A phenylalanine on a surface helix is the most distinctive residue of this site, offering its aromatic ring to any side chain that can settle against it. It belongs to the target, a thioredoxin peroxidase from the leotiomyceta fungi, and its partner here is a helical minibinder of 64 residues. However plausible they seem, all the structures and binding effects described are computed, not measured.

Target sequence: MSEATLTACGIPITYNASTEWANKKVVIFSLPGAFTPTCSASHLPGYIAKLPALREKGVDVVATIAYNDPFVMSAWGKANGIHNEDILFLSDSDLAFSKLFGWTAGERTGRYALIIDNGKIVYAEKEPGREVTVSGAEAVLSKL

Starting binder: SLRERARLYDVMGELIIQFHERNGIMLDEDEVDELIELARQETNVDELLRRARRRMARYLEENQ

Predicted starting complex, target first:
């Protein structure tokens, strides 16, 4: 986990997961692409709806990642009404983060979810198919 | 500039969301990629809108 970085748009900000989140409870959900059907209709909306429940469970950071560049990720967040850091929209455009787990889908990020508690992975599940099941907000909440 | 590029992506994002809401169908992954590429390449909001809307109209014809 230590060397991969994720990027955010607006101001070029690089997130190094090992340093930025070392003392935090973090939920990350990865999806194949911003604005795409399942991501827009199911995956992201599920986390938006469950954000209060995630915070109640002590989650400090909720972040989504995709292979898109940081500007596309920022636009996706804004288009979904997220104008603050309620959910971070981060780019894994070089796939370095997803490759740490072997969870890419061709040239895209795979669909998966992680819970990282003070730098320790306590949940890591990749979708076997195209649907949102083990990577969804409900699945993540059941493990908190 | 980076700000102008960010604005073009914002405009494209709004168009994509509006398309989904208005038509009850979703653009597939390939078409989303093409529209995002348009937003990456264009320098003029009016031209982006014209080209994006043309692609969206074609998509509706082919997927209805």
């Amino acid at each position: 986990m230590s060397e991969a970085t994720l990027t955010a748009c607006g101001i070029p900000i690089t997130y190094n997961a090992s340093t930025e989140w070392a003392n935090k409870k973090v939920v990350i959900f990865s999806l194949p692409g911003a604005f795409t059907p399942t991501c827009s209709a199911s995956h992201l909306p599920g986390y938006i709806a469950k954000l209060p429940a995630l915070r109640e469970k002590g989650v400090d950071v909720v972040a989504t990642i995709a292979y898109n560049d940081p500007f596309v990720m920022s636009a996706w967040g804004k288009a979904n009404g997220i104008h603050n850091e309620d959910i971070l929209f981060l780019s894994d455009s070089d796939l370095a983060f997803s490759k740490l787990f072997g969870w890419t889908a061709g040239e895209r990020t795979g669909r998966y979810a992680l819970i990282i508690d003070n730098g320790k992975i306590v949940y890591a599940e990749k979708e076997p198919g195209r649907e949102v099941t083990v990577s969804g907000a409900e699945a993540v909440l059941s493990k908190l | 500039s980076l700000r102008e590029r960010a604005r073009l992506y914002d405009v494209m994002g709004e168009l994509i969301i509006q398309f989904h809401e208005r038509n009850g169908i979703m653009l597939d992954e390939d078409e989303v990629d093409e529209l995002i590429e348009l937003a990456r390449q264009e320098t003029n909001v009016d031209e982006l809108l014209r080209r994006a809307r043309r692609r969206m109209a074609r998509y509706l014809e082919e997927n209805q």

That phenylalanine is the target's Phe71. The binder's first helix meets it with Leu2, Ala6 and Tyr9, while binder Asp10 forms a salt bridge with target Lys78. Another target ring, Phe35, lies against binder Ile16, Ile17 and Val32. Met26 in the binder's loop rests on target Pro37 and Ala41, and Asp33 in its second helix pairs with target Arg108. Each design below makes changes to the best binder so far, called the baseline.

The first design combines Y9L, D10W, H20L and V32Q, and it ranks worse than the starting binder. No reliable binding pose emerges, so only the old contacts can guide us. Binder Tyr9 touched target Phe71 and Val72 and hydrogen-bonded to Asp69, binder Asp10 supplied a salt bridge, and binder Val32 lay against target Phe35 and Thr36. Losing any of these could matter.

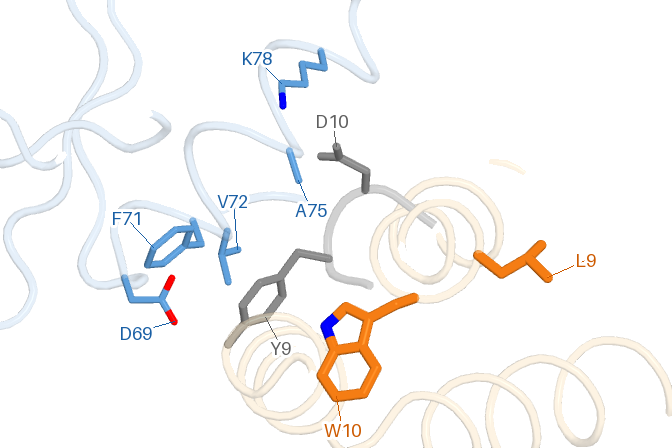
Y9L and D10W laid onto the earlier pose near target Phe71 and Lys78, with old side chains gray, new ones orange and target residues blue. Dashes in these pictures mark polar contacts in a single prediction; a bond that most other predictions lack is treated as absent in the text.

I17V, in the first helix, is expected to enhance affinity. Valine is one carbon shorter than isoleucine, and it keeps target Ala79 while letting go of Phe35. Elsewhere, binder Asp10 settles against target Lys78, and binder Tyr9 loses its hydrogen bond to target Asp69. The smaller side chain may let the helix seat more comfortably. This design becomes the baseline.

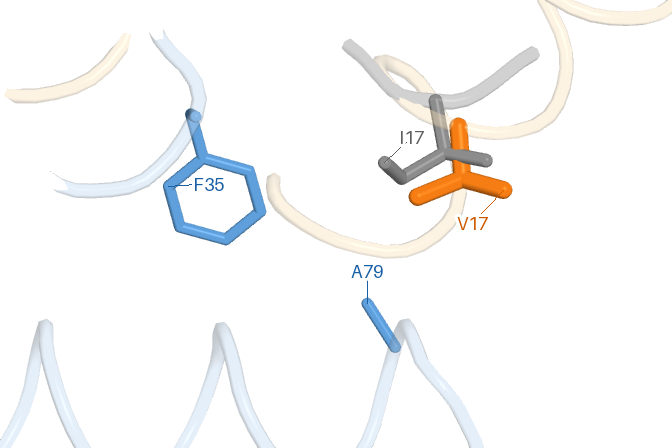
I17V beside target Phe35 and Ala79.

With Y9H, the design ranks far better. Histidine touches target Phe71 and Val72 just as tyrosine did, and binder Arg5, a helical turn away, now reaches Phe71 too. Since tyrosine had already lost its hydrogen bond, a more compact ring may give up little while making room around Phe71. His9 is carried forward.

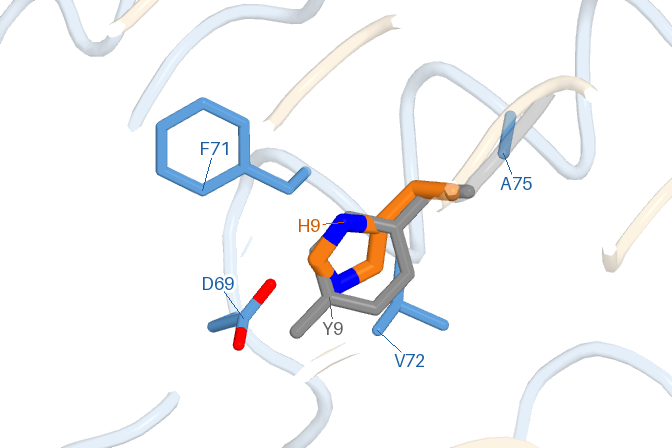
Y9H among target Asp69, Phe71, Val72 and Ala75.

Reversing a charge with R5E is expected to reduce affinity sharply. Glutamate still touches target Phe71, as arginine did. Farther away, binder Val17 loses target Ala79, and binder Asp33 gains a hydrogen bond to target Tyr67. These shifts do not readily explain so large a drop. The baseline keeps Arg5.

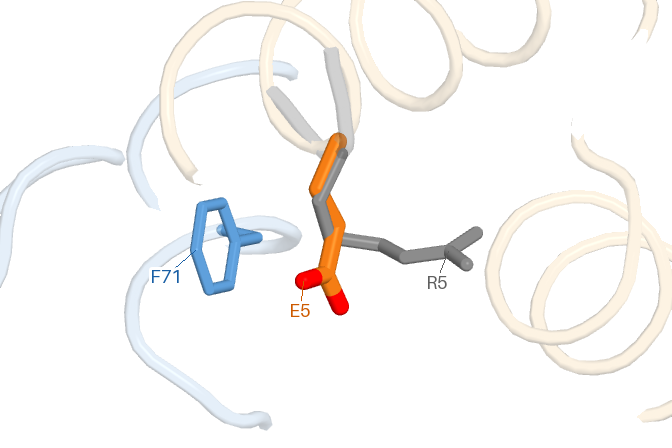
R5E next to target Phe71.

D10A ranks far worse than the baseline. Aspartate both lay against target Lys78 and paired with its positive charge, whereas alanine only grazes target Ala75. Because this change stands alone, it is good evidence that the interaction with the lysine matters, and the binder retains Asp10.

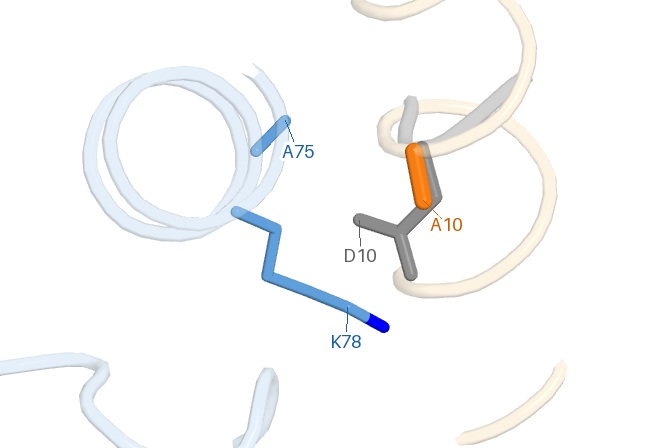
D10A near target Ala75 and Lys78.

Together, A6Q, M26Y, D28S and M56L are expected to enhance affinity. Binder Gln6 keeps alanine's contact with target Phe71 and adds a hydrogen bond to its backbone, which a methyl group cannot do. In the loop, binder Tyr26 covers target Ser40 as well as the Pro37 and Ala41 that methionine touched, and binder Val17 now reaches target Phe35. Neither Ser28 in the binder's loop nor Leu56 in its third helix makes a lasting contact. Gln6 and Tyr26 are thus the likelier contributors, though neither is tested alone. All four changes enter the baseline.

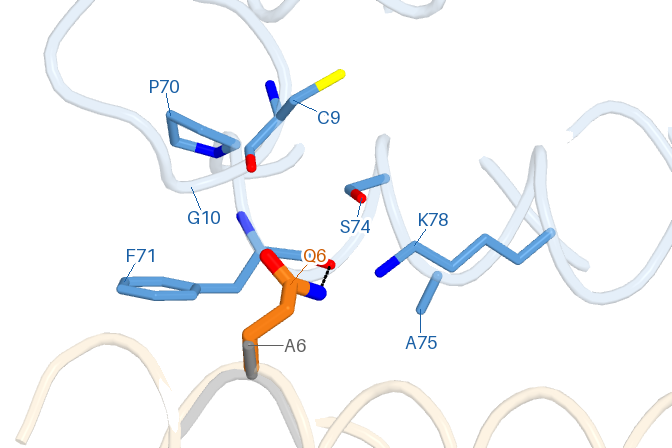
A6Q with target Phe71 and its neighbors, including Pro70 and Ser74.

A design carrying R5E, D10G, E29Y and D33R ranks far worse. Binder Tyr29 trades glutamate's contact with target Thr36 for Tyr67 and Asn68, and hydrogen-bonds to target Asp69. However, the salt bridges to target Lys78 and Arg108 vanish, the binder shifts position, and its residues 2, 5 and 6 leave target Phe71. Placing arginine where aspartate faced Arg108 may add repulsion. New hydrogen bonds need not make a better interface, and these changes are dropped.

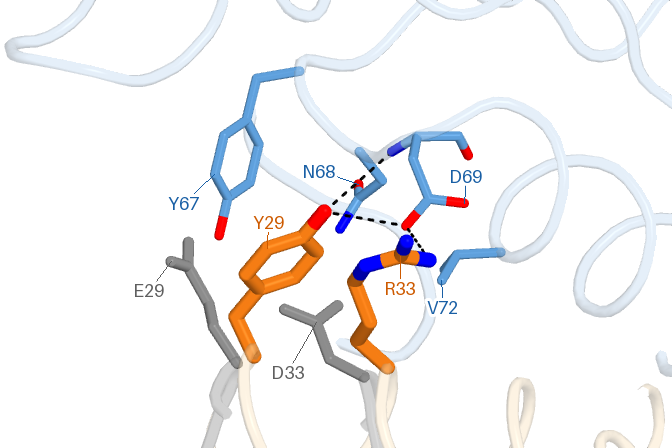
E29Y and D33R near target Tyr67, Asn68, Asp69 and Val72, with the old binder laid onto the new pose.

For H9F, D10Y, G13R and L27V, the expectation is a large reduction in affinity. The binder cannot be placed with confidence, so its new contacts are unknown. Tyrosine removes the charge that paired with target Lys78, and arginine needs much more room than binder Gly13, which just brushed target Phe35 and Ala79. Either could contribute. The baseline stands.

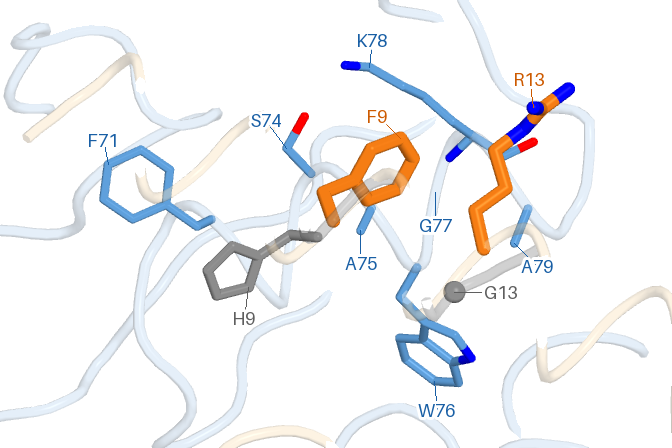
H9F and G13R laid onto the earlier pose, near target Phe71, Ala75 and Ala79.

R5E alone, now made on the baseline containing Gln6 and Tyr26, ranks about the same. Both arginine and glutamate touch target Phe71. The same change was very costly earlier, so its effect depends on the rest of the binder. Perhaps the hydrogen bond from neighboring Gln6 now steadies this end of the helix. With no gain, Arg5 stays.

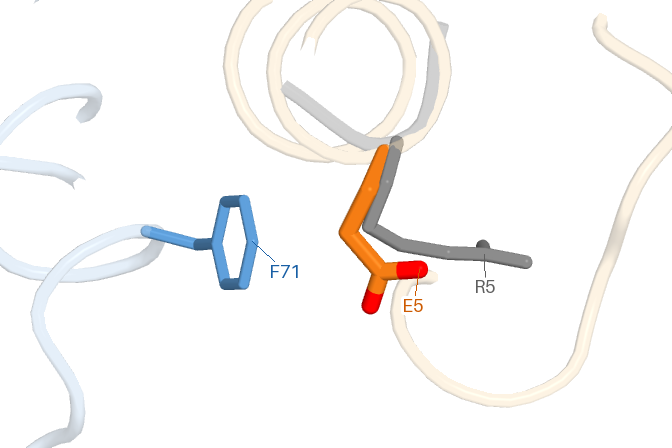
R5E alongside target Phe71.

Combining Q6R, D10N, G13A and E29I is expected to reduce affinity. Binder Arg6 touches target Gly10 and Phe71 but lacks glutamine's backbone hydrogen bond. Binder Asn10 resembles aspartate in shape, yet has no charge for a salt bridge with target Lys78. Binder Ala13 gains contact with target Phe35 and Ala75, and binder Ile29 keeps target Thr36. The added packing apparently fails to repay the lost polar interactions, and nothing is kept.

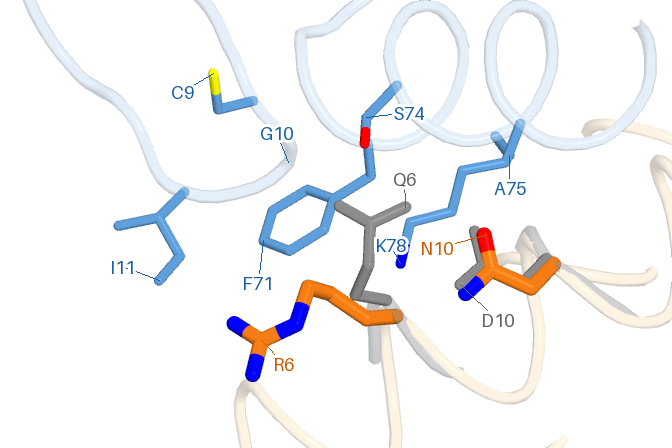
Q6R and D10N near target Gly10, Phe71, Ala75 and Lys78.

L15M leaves predicted affinity essentially unchanged. Although this position is in the binder's first helix, neither leucine nor methionine steadily engages the target. Exchanging similar nonpolar side chains away from the interface often does little, and the baseline keeps Leu15.

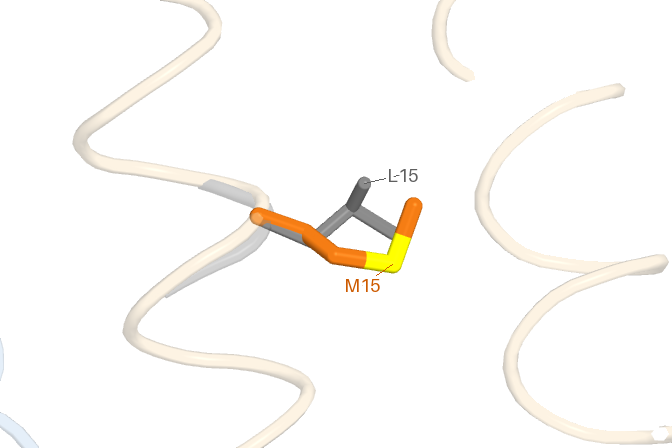
L15M, with no target residue close enough to be drawn.

The design with I16L, E29R, V32L and I36L ranks far worse, and it yields no trustworthy pose. In the baseline, binder Ile16 and Val32 meet target Phe35, and binder Ile36 meets target Val72. Leucine is also nonpolar but branches farther from the backbone, so it may fit these places poorly. Arginine at binder position 29, where glutamate touched target Thr36, might also repel target Arg108. The causes cannot be separated, and the set is discarded.

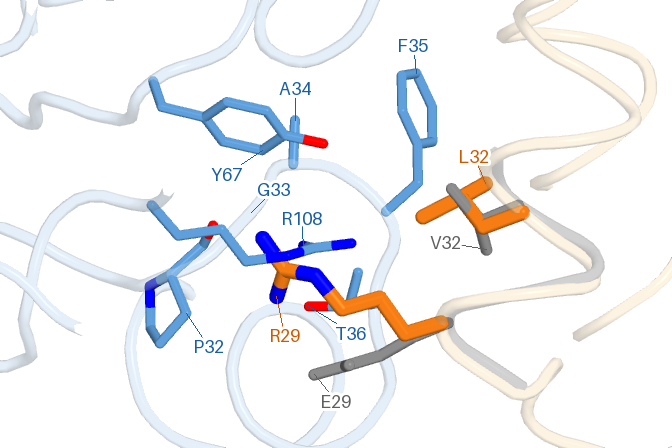
E29R and V32L laid onto the earlier pose, near target Phe35, Thr36 and Arg108.

L2V, R5Q, E29F and V32A are together expected to reduce affinity. Binder Val2 and Gln5 both stay on target Phe71, and binder Phe29 spreads beyond target Thr36 to Pro32, Pro37 and Arg108. Meanwhile, binder Ala32 keeps target Phe35 but loses Thr36, and binder Val17 slips off Phe35. Thinner packing in this region may outweigh what the new ring adds. The baseline is unchanged.

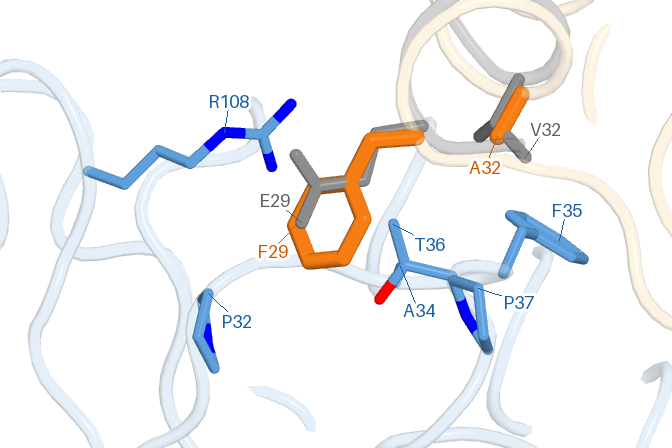
E29F and V32A beside target Phe35, Thr36, Pro37 and Arg108.

With D10L, the ranking is far worse. Leucine lies against target Ala75 and Lys78 but cannot form the salt bridge. Binder Met12 picks up target Phe35, while binder Gln6 loses its hydrogen bond to target Phe71. Since both alanine and leucine fare badly alone, position 10 appears to need charge more than bulk, and it remains aspartate.

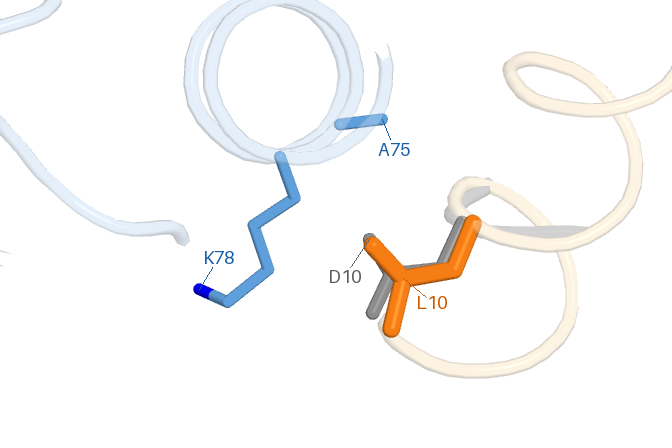
D10L next to target Ala75 and Lys78.

A design made of L2I, Q6R, G13A and E14M ranks worse. Binder Ile2 and Arg6 still touch target Phe71, but the hydrogen bond to its backbone is gone. Binder Ala13 again meets target Phe35 and Ala75, and binder Met14, like glutamate before it, only skims target Ala79. Q6R and G13A have now appeared together in two poorer designs, so the lost bond, crowding at position 13, or both may be responsible. None of these changes is adopted.

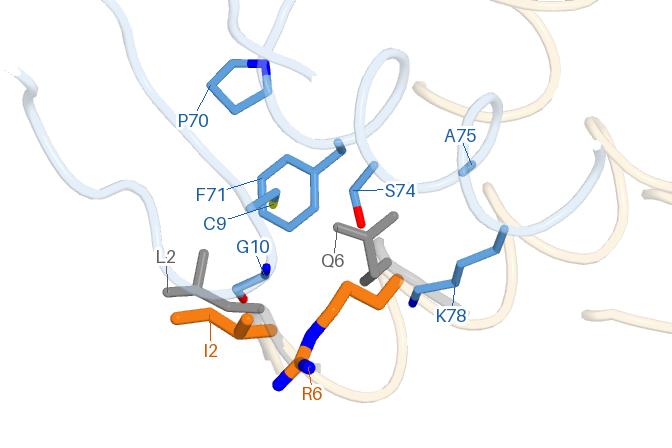
Q6R and L2I around target Gly10, Pro70 and Phe71.

G13W is expected to reduce affinity greatly. Glycine made only glancing contact with target Phe35 and Ala79, and with tryptophan there is no dependable pose. The likely reason is that the helix passes too close to the target here to admit a large ring. A residue with little contact can still matter by being small, and the binder keeps Gly13.

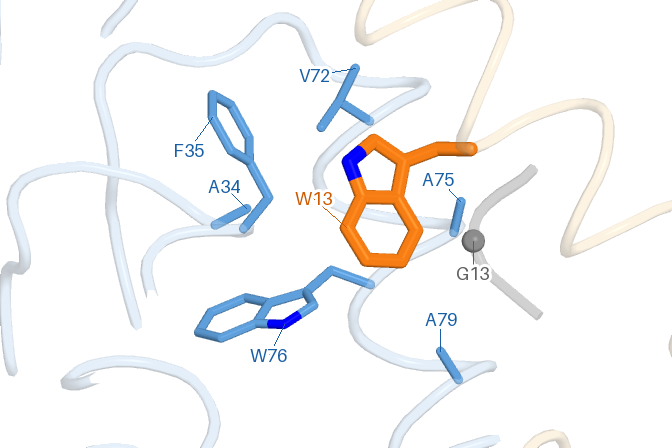
G13W laid onto the earlier pose, among target Phe35, Ala75, Trp76 and Ala79.

The best design overall carries A6Q, Y9H, I17V, M26Y, D28S and M56L. It ranks far better than the starting binder, and its interface is predicted with confidence.

Final binder: SLRERQRLHDVMGELIVQFHERNGIYLSEDEVDELIELARQETNVDELLRRARRRLARYLEENQ

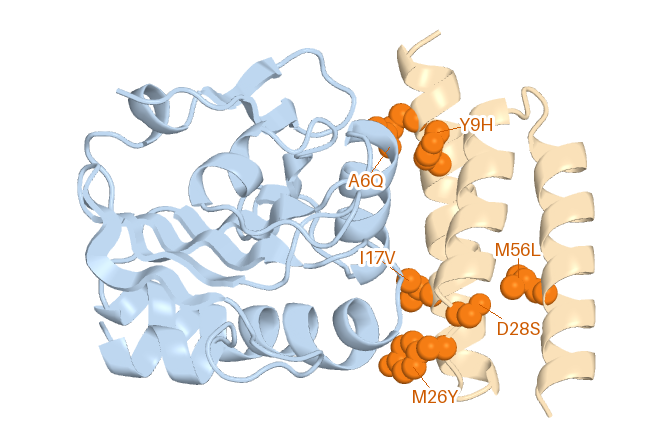
The final complex, with the target pale blue, the binder pale orange and the side chains that differ from the start as orange spheres.

Against this target, the predictions favor close packing around Phe71 and Phe35, supported by complementary charges. Target Phe71 is best served by binder Leu2, Arg5, a hydrogen-bonding Gln6 and a compact ring at His9, although the need for arginine depends on context. Around target Phe35, they favor the branched nonpolar side chains of binder Ile16, Val17 and Val32. Binder Ile36 covers target Val72, and binder Tyr26 spans target Pro37, Ser40 and Ala41.

The clearest predicted charge preference is for binder Asp10 opposite target Lys78. Binder Asp33 opposite target Arg108 and binder Glu29 beside target Thr36 are also retained, though neither is tested alone. The predictions argue against neutralizing position 10, putting bulk at position 13, or giving up established polar interactions merely to touch more of the target.